# Editing a minibinder against bacterial alkyl hydroperoxide reductase

Target, bacterial alkyl hydroperoxide reductase: MKKLITASFFAFTLALTGCQNSPTVSQKSPTVLQNAAEAATPVRVGSPAPEFTATDSNGKSHKLSDFKGKTVVLEWTNHQCPFVRKHYESNNMQQLQKDATSKGVVWLSVISSAQGQQGYLTPQEANEQTKTRNASPTAVLLDPNGQIGRLYQARTTPHMFVIDKKGVLQYAGAIDDKPSTNSADVKSSKNYVSDAVNSVLQGKAVANSTTQPYGCSVKYGS

Starting binder: EELIENGLTEEQLEEMLEVIEERKEEYKENEEAFEKGVEEIKEYLKEKGVKLNKFAAENLVDIMYQLVMRPGSISPEEFSKYIQ

The two are predicted to dock like this:
Amino acid sequence: MKKLITASFFAFTLALTGCQNSPTVSQKSPTVLQNAAEAATPVRVGSPAPEFTATDSNGKSHKLSDFKGKTVVLEWTNHQCPFVRKHYESNNMQQLQKDATSKGVVWLSVISSAQGQQGYLTPQEANEQTKTRNASPTAVLLDPNGQIGRLYQARTTPHMFVIDKKGVLQYAGAIDDKPSTNSADVKSSKNYVSDAVNSVLQGKAVANSTTQPYGCSVKYGS
Amino acid sequence: EELIENGLTEEQLEEMLEVIEERKEEYKENEEAFEKGVEEIKEYLKEKGVKLNKFAAENLVDIMYQLVMRPGSISPEEFSKYIQ
Repeated sequence: MKKLITASFFAFTLALTGCQNSPTVSQKSPTVLQNAAEAATPVRVGSPAPEFTATDSNGKSHKLSDFKGKTVVLEWTNHQCPFVRKHYESNNMQQLQKDATSKGVVWLSVISSAQGQQGYLTPQEANEQTKTRNASPTAVLLDPNGQIGRLYQARTTPHMFVIDKKGVLQYAGAIDDKPSTNSADVKSSKNYVSDAVNSVLQGKAVANSTTQPYGCSVKYGS
Repeated sequence: EELIENGLTEEQLEEMLEVIEERKEEYKENEEAFEKGVEEIKEYLKEKGVKLNKFAAENLVDIMYQLVMRPGSISPEEFSKYIQ
């Protein structure tokens, strides 16, 4: 009979919560998880998406509530992350952005990398990256203090959220079902964001409403 | 930030990926062992004349995490591209 090394069979059933379920890209410290849960409304599919105000790369201020009446996609991104580069080098992300915005969807790319960390961009650099990659988000939101990222519990880049026209979160998770850096996988992948957007626009339930995100850890500051 | 100056041979890249994959269960269960594994790979690269800038070193961590969680998901070519 083989025992797993995890032989964590002392089964502390430390069913104390949350830490056990996200060993890879979980929140920063297990010791504060309980306090974070008590202090903030958790992001949850089927509930109102958390409100925020953010400045975009052109200096324009946006509130999430200003987009009531429209479907909103939030894309957490880091342009130097291999998992993000997979989707931009394959043109997958650009096609998603174009398809969604052509249907009236608001696409917000969110940069939560702190200054000095991978993926940090000044407003001008963010605009240059958008241009160079032929990306077409509605806006690029700058979140260098990580307030929005932490509010949404964004763990990876990419980490994707779809919010319906009533402001209710309908999808949270991965962009697709192929957690790799290989651009060739895009053609054979099931795109969860495309499926979620299409379902939401048709007023239908999202079949895979929550998935495990994959990518680089979000480069929050201290 | 300075990029990696020299490429590795495909054989050297394959050897590094094999080591990571052989030790994946240890890395999955032991954060200290994972962190040591990252440092060992950095030392190996340094010995081969490869200098990682800060961002390439961060990519190494994220890619190792991917390999631990999904063995075989990253080719030698992809690995080289993202640590250079």

All structures and binding outcomes described here were computed rather than measured.

## Candidate 1: Glu58 to His, Met69 to Tyr, Arg70 to Glu

These binder edits lowered predicted affinity relative to the template, the best design so far and initially the starting binder. Glu58 had rested against target Gln118 and Arg70 against target Pro179, while Met69 had no lasting contact. The candidate could not be placed reliably, leaving its new contacts unknown.

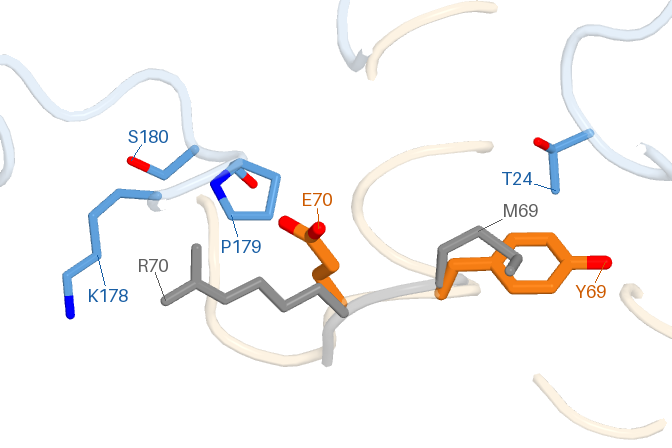
Arg70 to Glu and Met69 to Tyr are overlaid on the template's pose, with old side chains gray, new ones orange, and target residues, including Lys178, Pro179 and Ser180, blue. In every panel, a dashed line is a polar contact in that particular model; some don't hold up in repeat predictions, and the text doesn't count them.

## Candidate 2: Asn59 to Thr, Asp62 to Tyr

The calculation disfavored this pair. In binder helix 3, Asn59 had touched target Pro82 and hydrogen-bonded to target Gln118. Asp62 had met the target by packing against Cys216, hydrogen-bonding to the Ser217 backbone and forming a salt bridge with Lys219. No dependable pose emerged, but neutral tyrosine could not have kept that bridge.

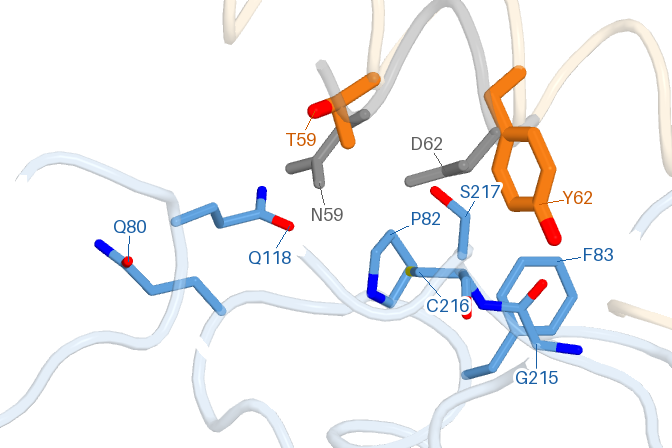
Asp62 to Tyr and Asn59 to Thr are overlaid near target Pro82, Gln118, Cys216 and Ser217.

## Candidate 3: Gln66 to Ser, Glu78 to Arg

These edits were expected to reduce affinity. Gln66 had packed against target Phe83 and hydrogen-bonded to the target's Pro179 backbone. Glu78, in helix 4, had hydrogen-bonded to target Thr181 and the Asn182 backbone. Serine may have been too short, or arginine unsuited to replace an acceptor, but the binding mode was uncertain.

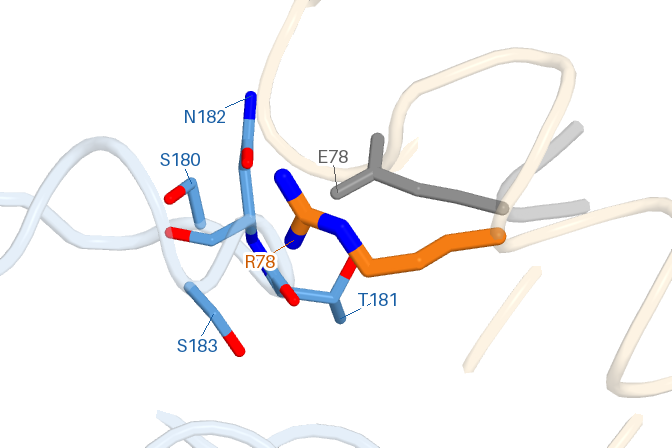
Glu78 to Arg is overlaid beside target Thr181 and Asn182.

## Candidate 4: Ile41 to Glu, Glu58 to Gln, Arg70 to Tyr

A large predicted gain made this candidate the template. Glu58 had only leaned on target Gln118, whereas Gln58 hydrogen-bonded to target Gln117 and the Gln118 backbone and packed against target Lys219. An amide can donate as well as accept hydrogen bonds, which plausibly suited this polar loop.

Tyr70 kept the contact with target Pro179, and position 41 had no steady partner before or after. The pose shifted, and binder Lys81 came near the like-charged target Arg85. No edit could be credited alone.

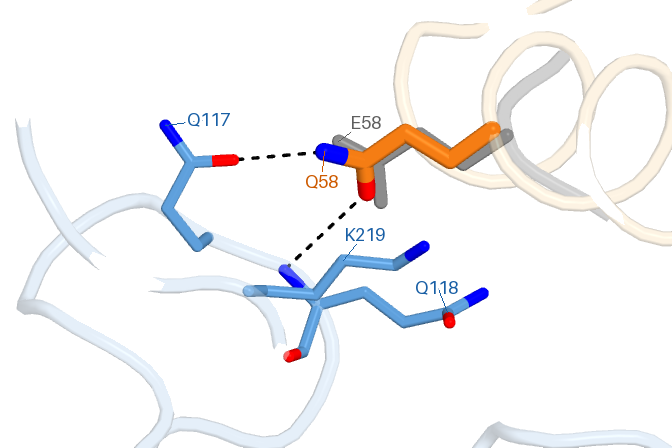
Glu58 to Gln is shown with target Gln117, Gln118 and Lys219.

## Candidate 5: Asp62 to Gly, Tyr82 to Arg

Predicted affinity was far lower than for the new template. Glycine removed the carboxylate paired with target Lys219 and may have loosened the helix. Arginine replaced a ring that had lain against target Pro82 and Thr181. Either could have mattered, and there was no trustworthy pose to inspect.

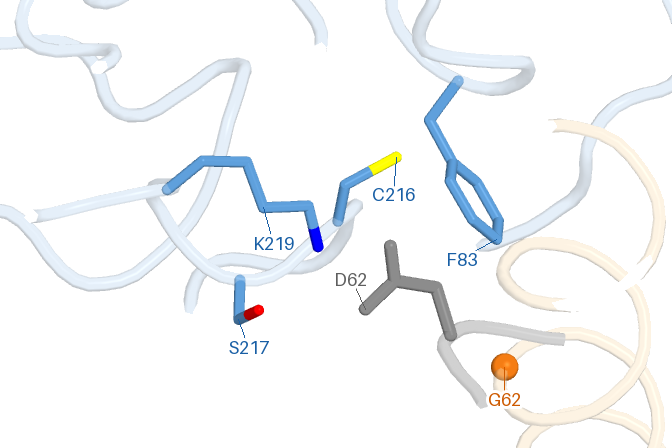
Asp62 to Gly is overlaid near target Cys216, Ser217 and Lys219.

## Candidate 6: Phe55 to Ser, Glu78 to Leu, Tyr82 to Phe

This combination was predicted to destabilize the complex greatly. In a shifted pose, Ser55 hydrogen-bonded to target Gln118 but lost the ring's packing against target Gln80, Gln117 and Gln118. Leu78 still touched target Asn182 but lost the hydrogen bond to target Thr181. Phe82 retained its packing and added target Arg85, making the other edits likelier causes.

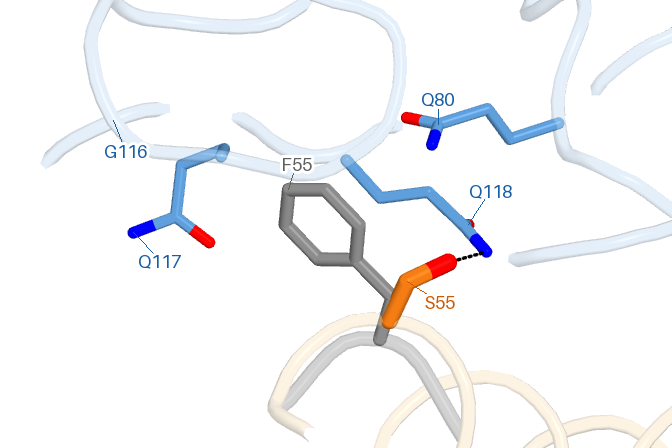
Phe55 to Ser is shown among target Gln80, Gln117 and Gln118.

## Candidate 7: Lys54 to Tyr, Phe55 to Trp, Gln66 to Leu

The calculation strongly disfavored these edits. Lys54 and Gln66 had hydrogen-bonded to the target backbone at Gly116 and Pro179, respectively. Leucine's side chain cannot form such a bond, and the larger rings may have crowded the target loop, although no reliable placement was available to check this.

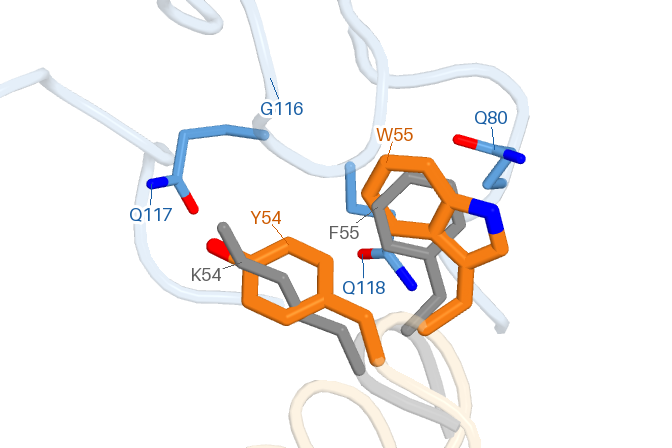
Phe55 to Trp and Lys54 to Tyr are overlaid near target Gln80, Gly116, Gln117 and Gln118.

## Candidate 8: Gln58 to Glu, Glu78 to Asp

The result was a large predicted loss. Glu58 lacked the amide that had bonded to target Gln117 and Gln118, while Asp78 shortened the reach toward target Thr181 and Asn182. The pose was unresolved, and the two effects could not be separated.

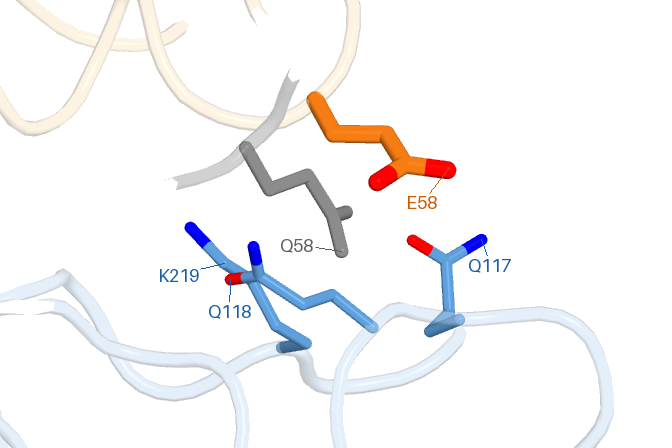
Gln58 to Glu appears beside target Gln117, Gln118 and Lys219.

## Candidate 9: Glu40 to Lys, Leu52 to Met, Gln58 to Glu

Predicted affinity was lower with these edits. Glu58 only grazed target Gln117, Gln118 and Lys219, and in the shifted pose binder Phe55 lost its backbone hydrogen bond to target Gln118. Positions 40 and 52 had no steady target partners, so the lost amide seemed the likeliest cause.

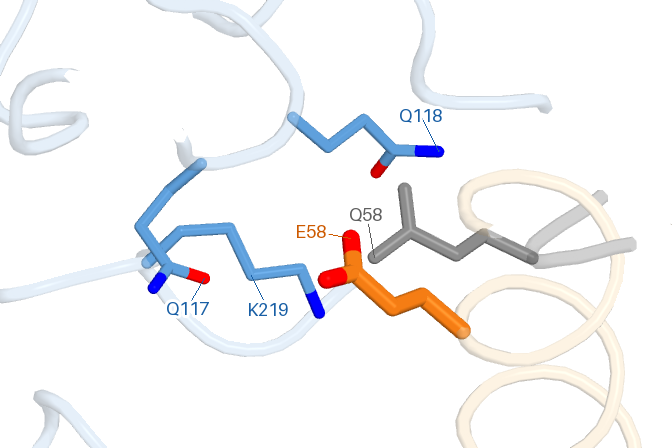
Gln58 to Glu is drawn with target Gln117, Gln118 and Lys219.

## Candidate 10: Gln58 to Asp, Glu78 to Thr

This pair was expected to reduce affinity sharply. Both side chains became shorter, perhaps leaving position 58 out of reach of target Gln117 and Gln118, or position 78 short of target Thr181. The modelled arrangement was too uncertain to tell.

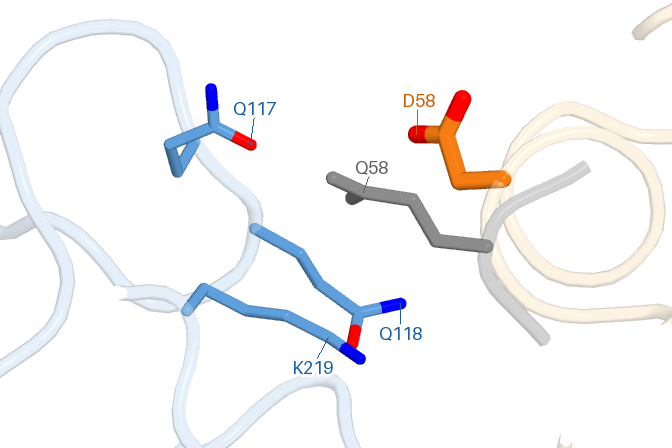
Gln58 to Asp is overlaid beside target Gln117, Gln118 and Lys219.

## Candidate 11: Asn59 to Val, Lys81 to Glu

These edits brought a large predicted loss. Valine could not reproduce Asn59's hydrogen bond to target Gln118. Reversing the charge at position 81 might have eased repulsion from target Arg85, but it sacrificed a salt bridge with target Glu89. No convincing pose was found.

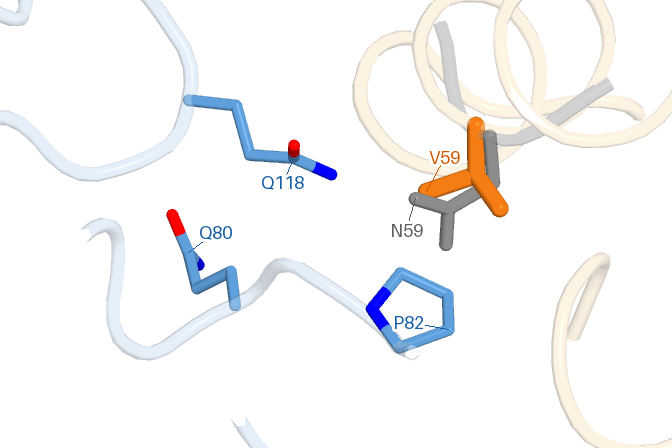
Asn59 to Val is overlaid near target Gln80, Pro82 and Gln118.

## Candidate 12: Asn6 to Ser, Ile63 to Leu

Predicted affinity was higher, and both edits entered the template. Ile63 had touched target Pro82 in the starting design but had since lost steady contact. With a shift in pose, Leu63 packed against target Pro82 and Phe83. Leucine branches farther from the backbone, which may have fitted this nonpolar patch better. Loop position 6 made no lasting contact, though its contribution was not isolated.

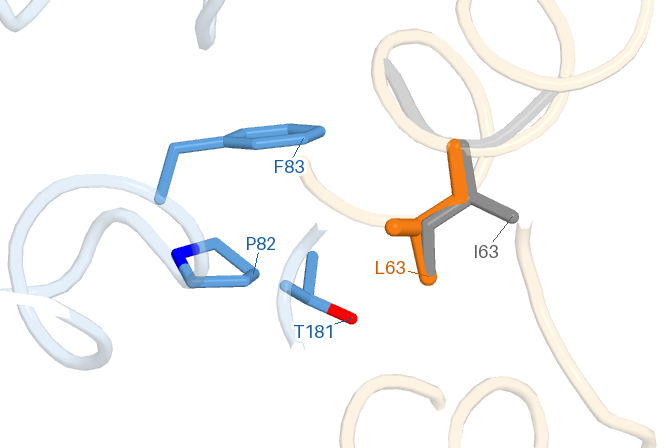
Ile63 to Leu is shown with target Pro82, Phe83 and Thr181, the old binder overlaid on the new pose.

## Candidate 13: Gln58 to Met, Glu78 to Leu

Against the updated template, this pair was strongly disfavored by the calculation. Nonpolar side chains replaced those that had hydrogen-bonded to target Gln117, Gln118 and Thr181. Similar bulk was apparently insufficient at one or both sites, though the new contacts could not be established.

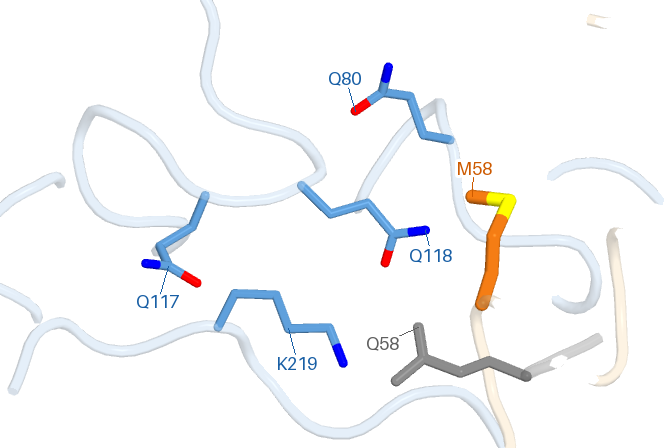
Gln58 to Met appears with target Gln80, Gln117, Gln118 and Lys219.

## Candidate 14: Asn30 to Gln, Glu31 to Asp

Predicted affinity fell steeply. These positions, where a binder loop entered helix 2, had no steady target contacts before or after. The pose shifted, but the contacts did not explain the loss.

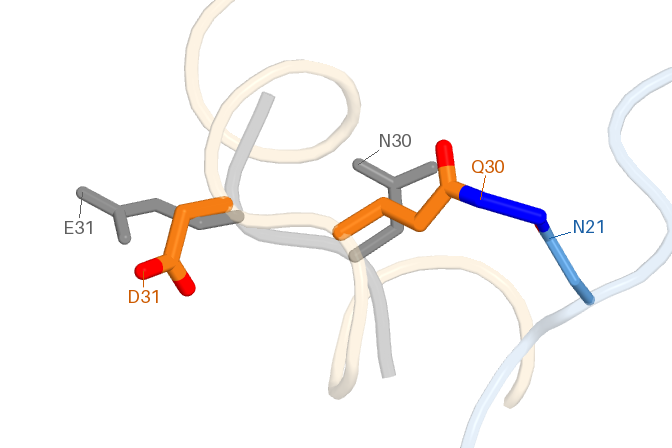
Glu31 to Asp and Asn30 to Gln are shown with target Asn21, the old binder overlaid on the new pose.

## Candidate 15: Met16 to Gln, Glu78 to Asp

Predicted affinity was essentially unchanged, and the template was retained. In a shifted pose, Asp78 kept the hydrogen bond to target Thr181 but stopped packing against target Asn182. Position 16 had no steady target partner. This tolerance suggested that Gln58 to Glu drove candidate 8's loss, although the templates differed.

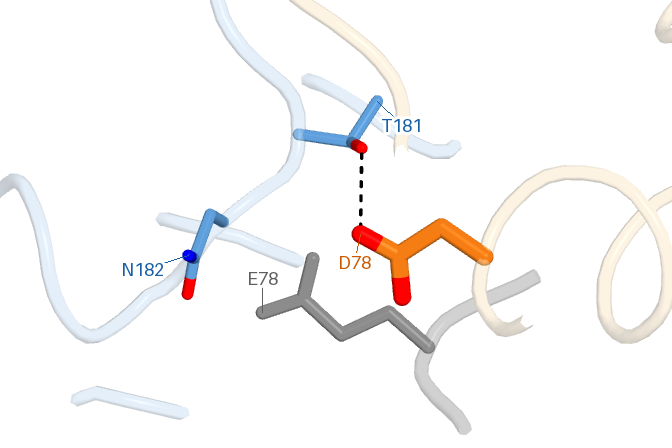
Glu78 to Asp is shown beside target Thr181 and Asn182.

## Candidate 16: Glu35 to Trp, Leu63 to Val, Tyr70 to Ile

These edits were predicted to destabilize the complex substantially. The smaller Val63 reached target Phe83 but no longer Pro82, consistent with a need for leucine's reach. The pose shifted, and binder Glu78 lost its packing against target Asn182. Ile70 still touched target Pro179 and position 35 had no steady partner, but neither edit could be ruled out.

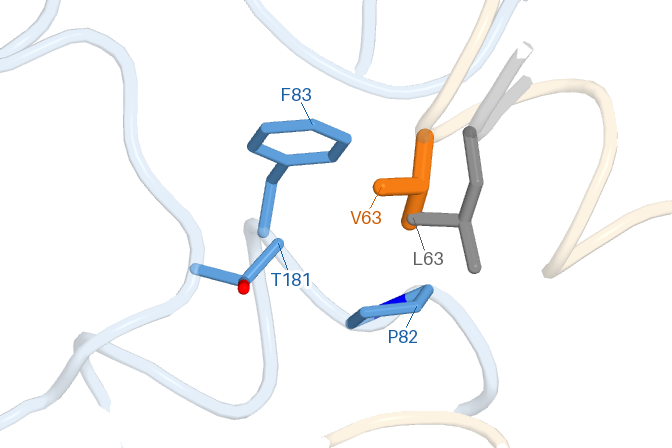
Leu63 to Val is drawn with target Pro82, Phe83 and Thr181.

## Candidate 17: Asn30 to Ser, Glu35 to Asp, Lys54 to Ser

A large predicted loss followed. Ser54 lost lysine's hydrogen bond to the target's Gly116 backbone, and the binder adopted a different pose. That bond may have helped orient helix 3. Positions 30 and 35 lacked steady contacts, but candidate 14 had shown that such positions could matter.

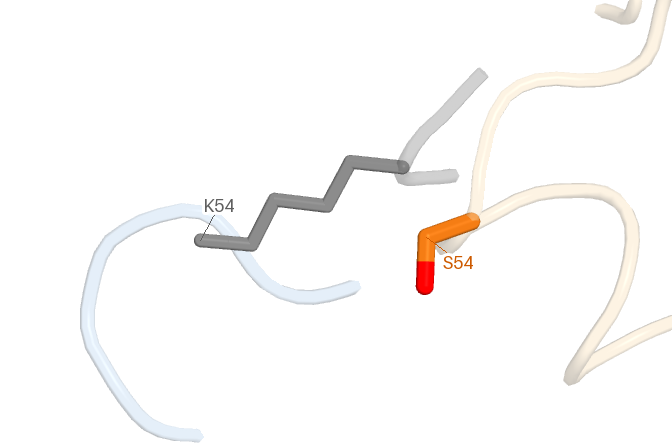
Lys54 to Ser is shown with the old binder overlaid on the new pose and no target residue near enough to draw.

## Candidate 18: Gln58 to Glu, Tyr70 to Asn

Predicted affinity was much lower for this pair. The pose shifted, and Glu58 again only brushed target Gln117, Gln118 and Lys219. Asn70 still met target Pro179, though its smaller surface may have added to the loss.

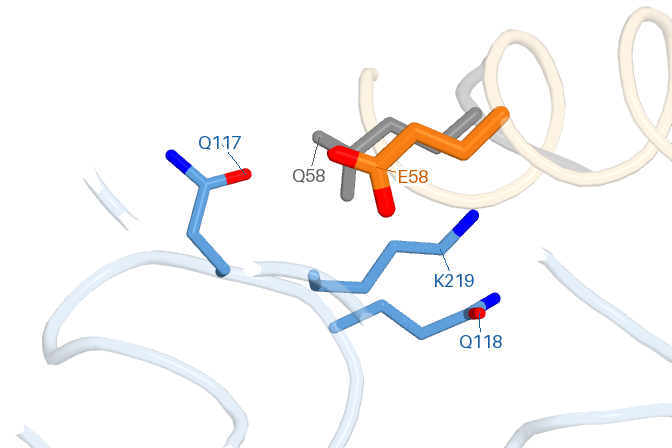
Gln58 to Glu is shown near target Gln117, Gln118 and Lys219.

## The final design

Candidate 12 was the best overall, with a confidently modelled interface and far higher predicted affinity than the starting binder. It carried Asn6 to Ser, Ile41 to Glu, Glu58 to Gln, Ile63 to Leu and Arg70 to Tyr.

Final binder: EELIESGLTEEQLEEMLEVIEERKEEYKENEEAFEKGVEEEKEYLKEKGVKLNKFAAQNLVDLMYQLVMYPGSISPEEFSKYIQ

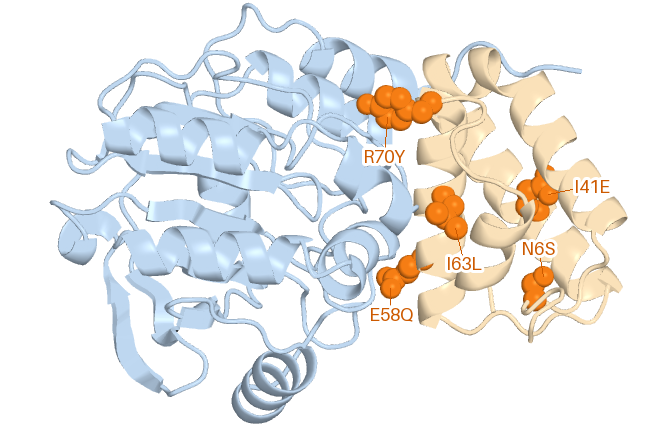
The final complex shows the target in pale blue, the binder in pale orange, and side chains that differ from the start as orange spheres.

## What this target wants from a binder

The predictions favored an interface carried mainly by binder helix 3. Along the target's Gly116 to Gln118 loop, they favored a long donor at Lys54, a phenyl ring at Phe55, and amides at Gln58 and Asn59. Acidic Asp62 paired with target Lys219, nonpolar Leu63 covered target Pro82 and Phe83, and the Gln66 amide reached the target's Pro179 backbone. Beyond that helix, the favored design placed Tyr70 against target Pro179, Tyr82 against target Pro82 and Arg85, and an acid at position 78 beside target Thr181.

The calculations disfavored candidates that put an acid at binder position 58, shrank the packing residues, or replaced hydrogen-bonding side chains with nonpolar ones. Even conservative edits without target contacts could bring a predicted loss. Because every candidate combined edits, each preference for an individual position remained an inference.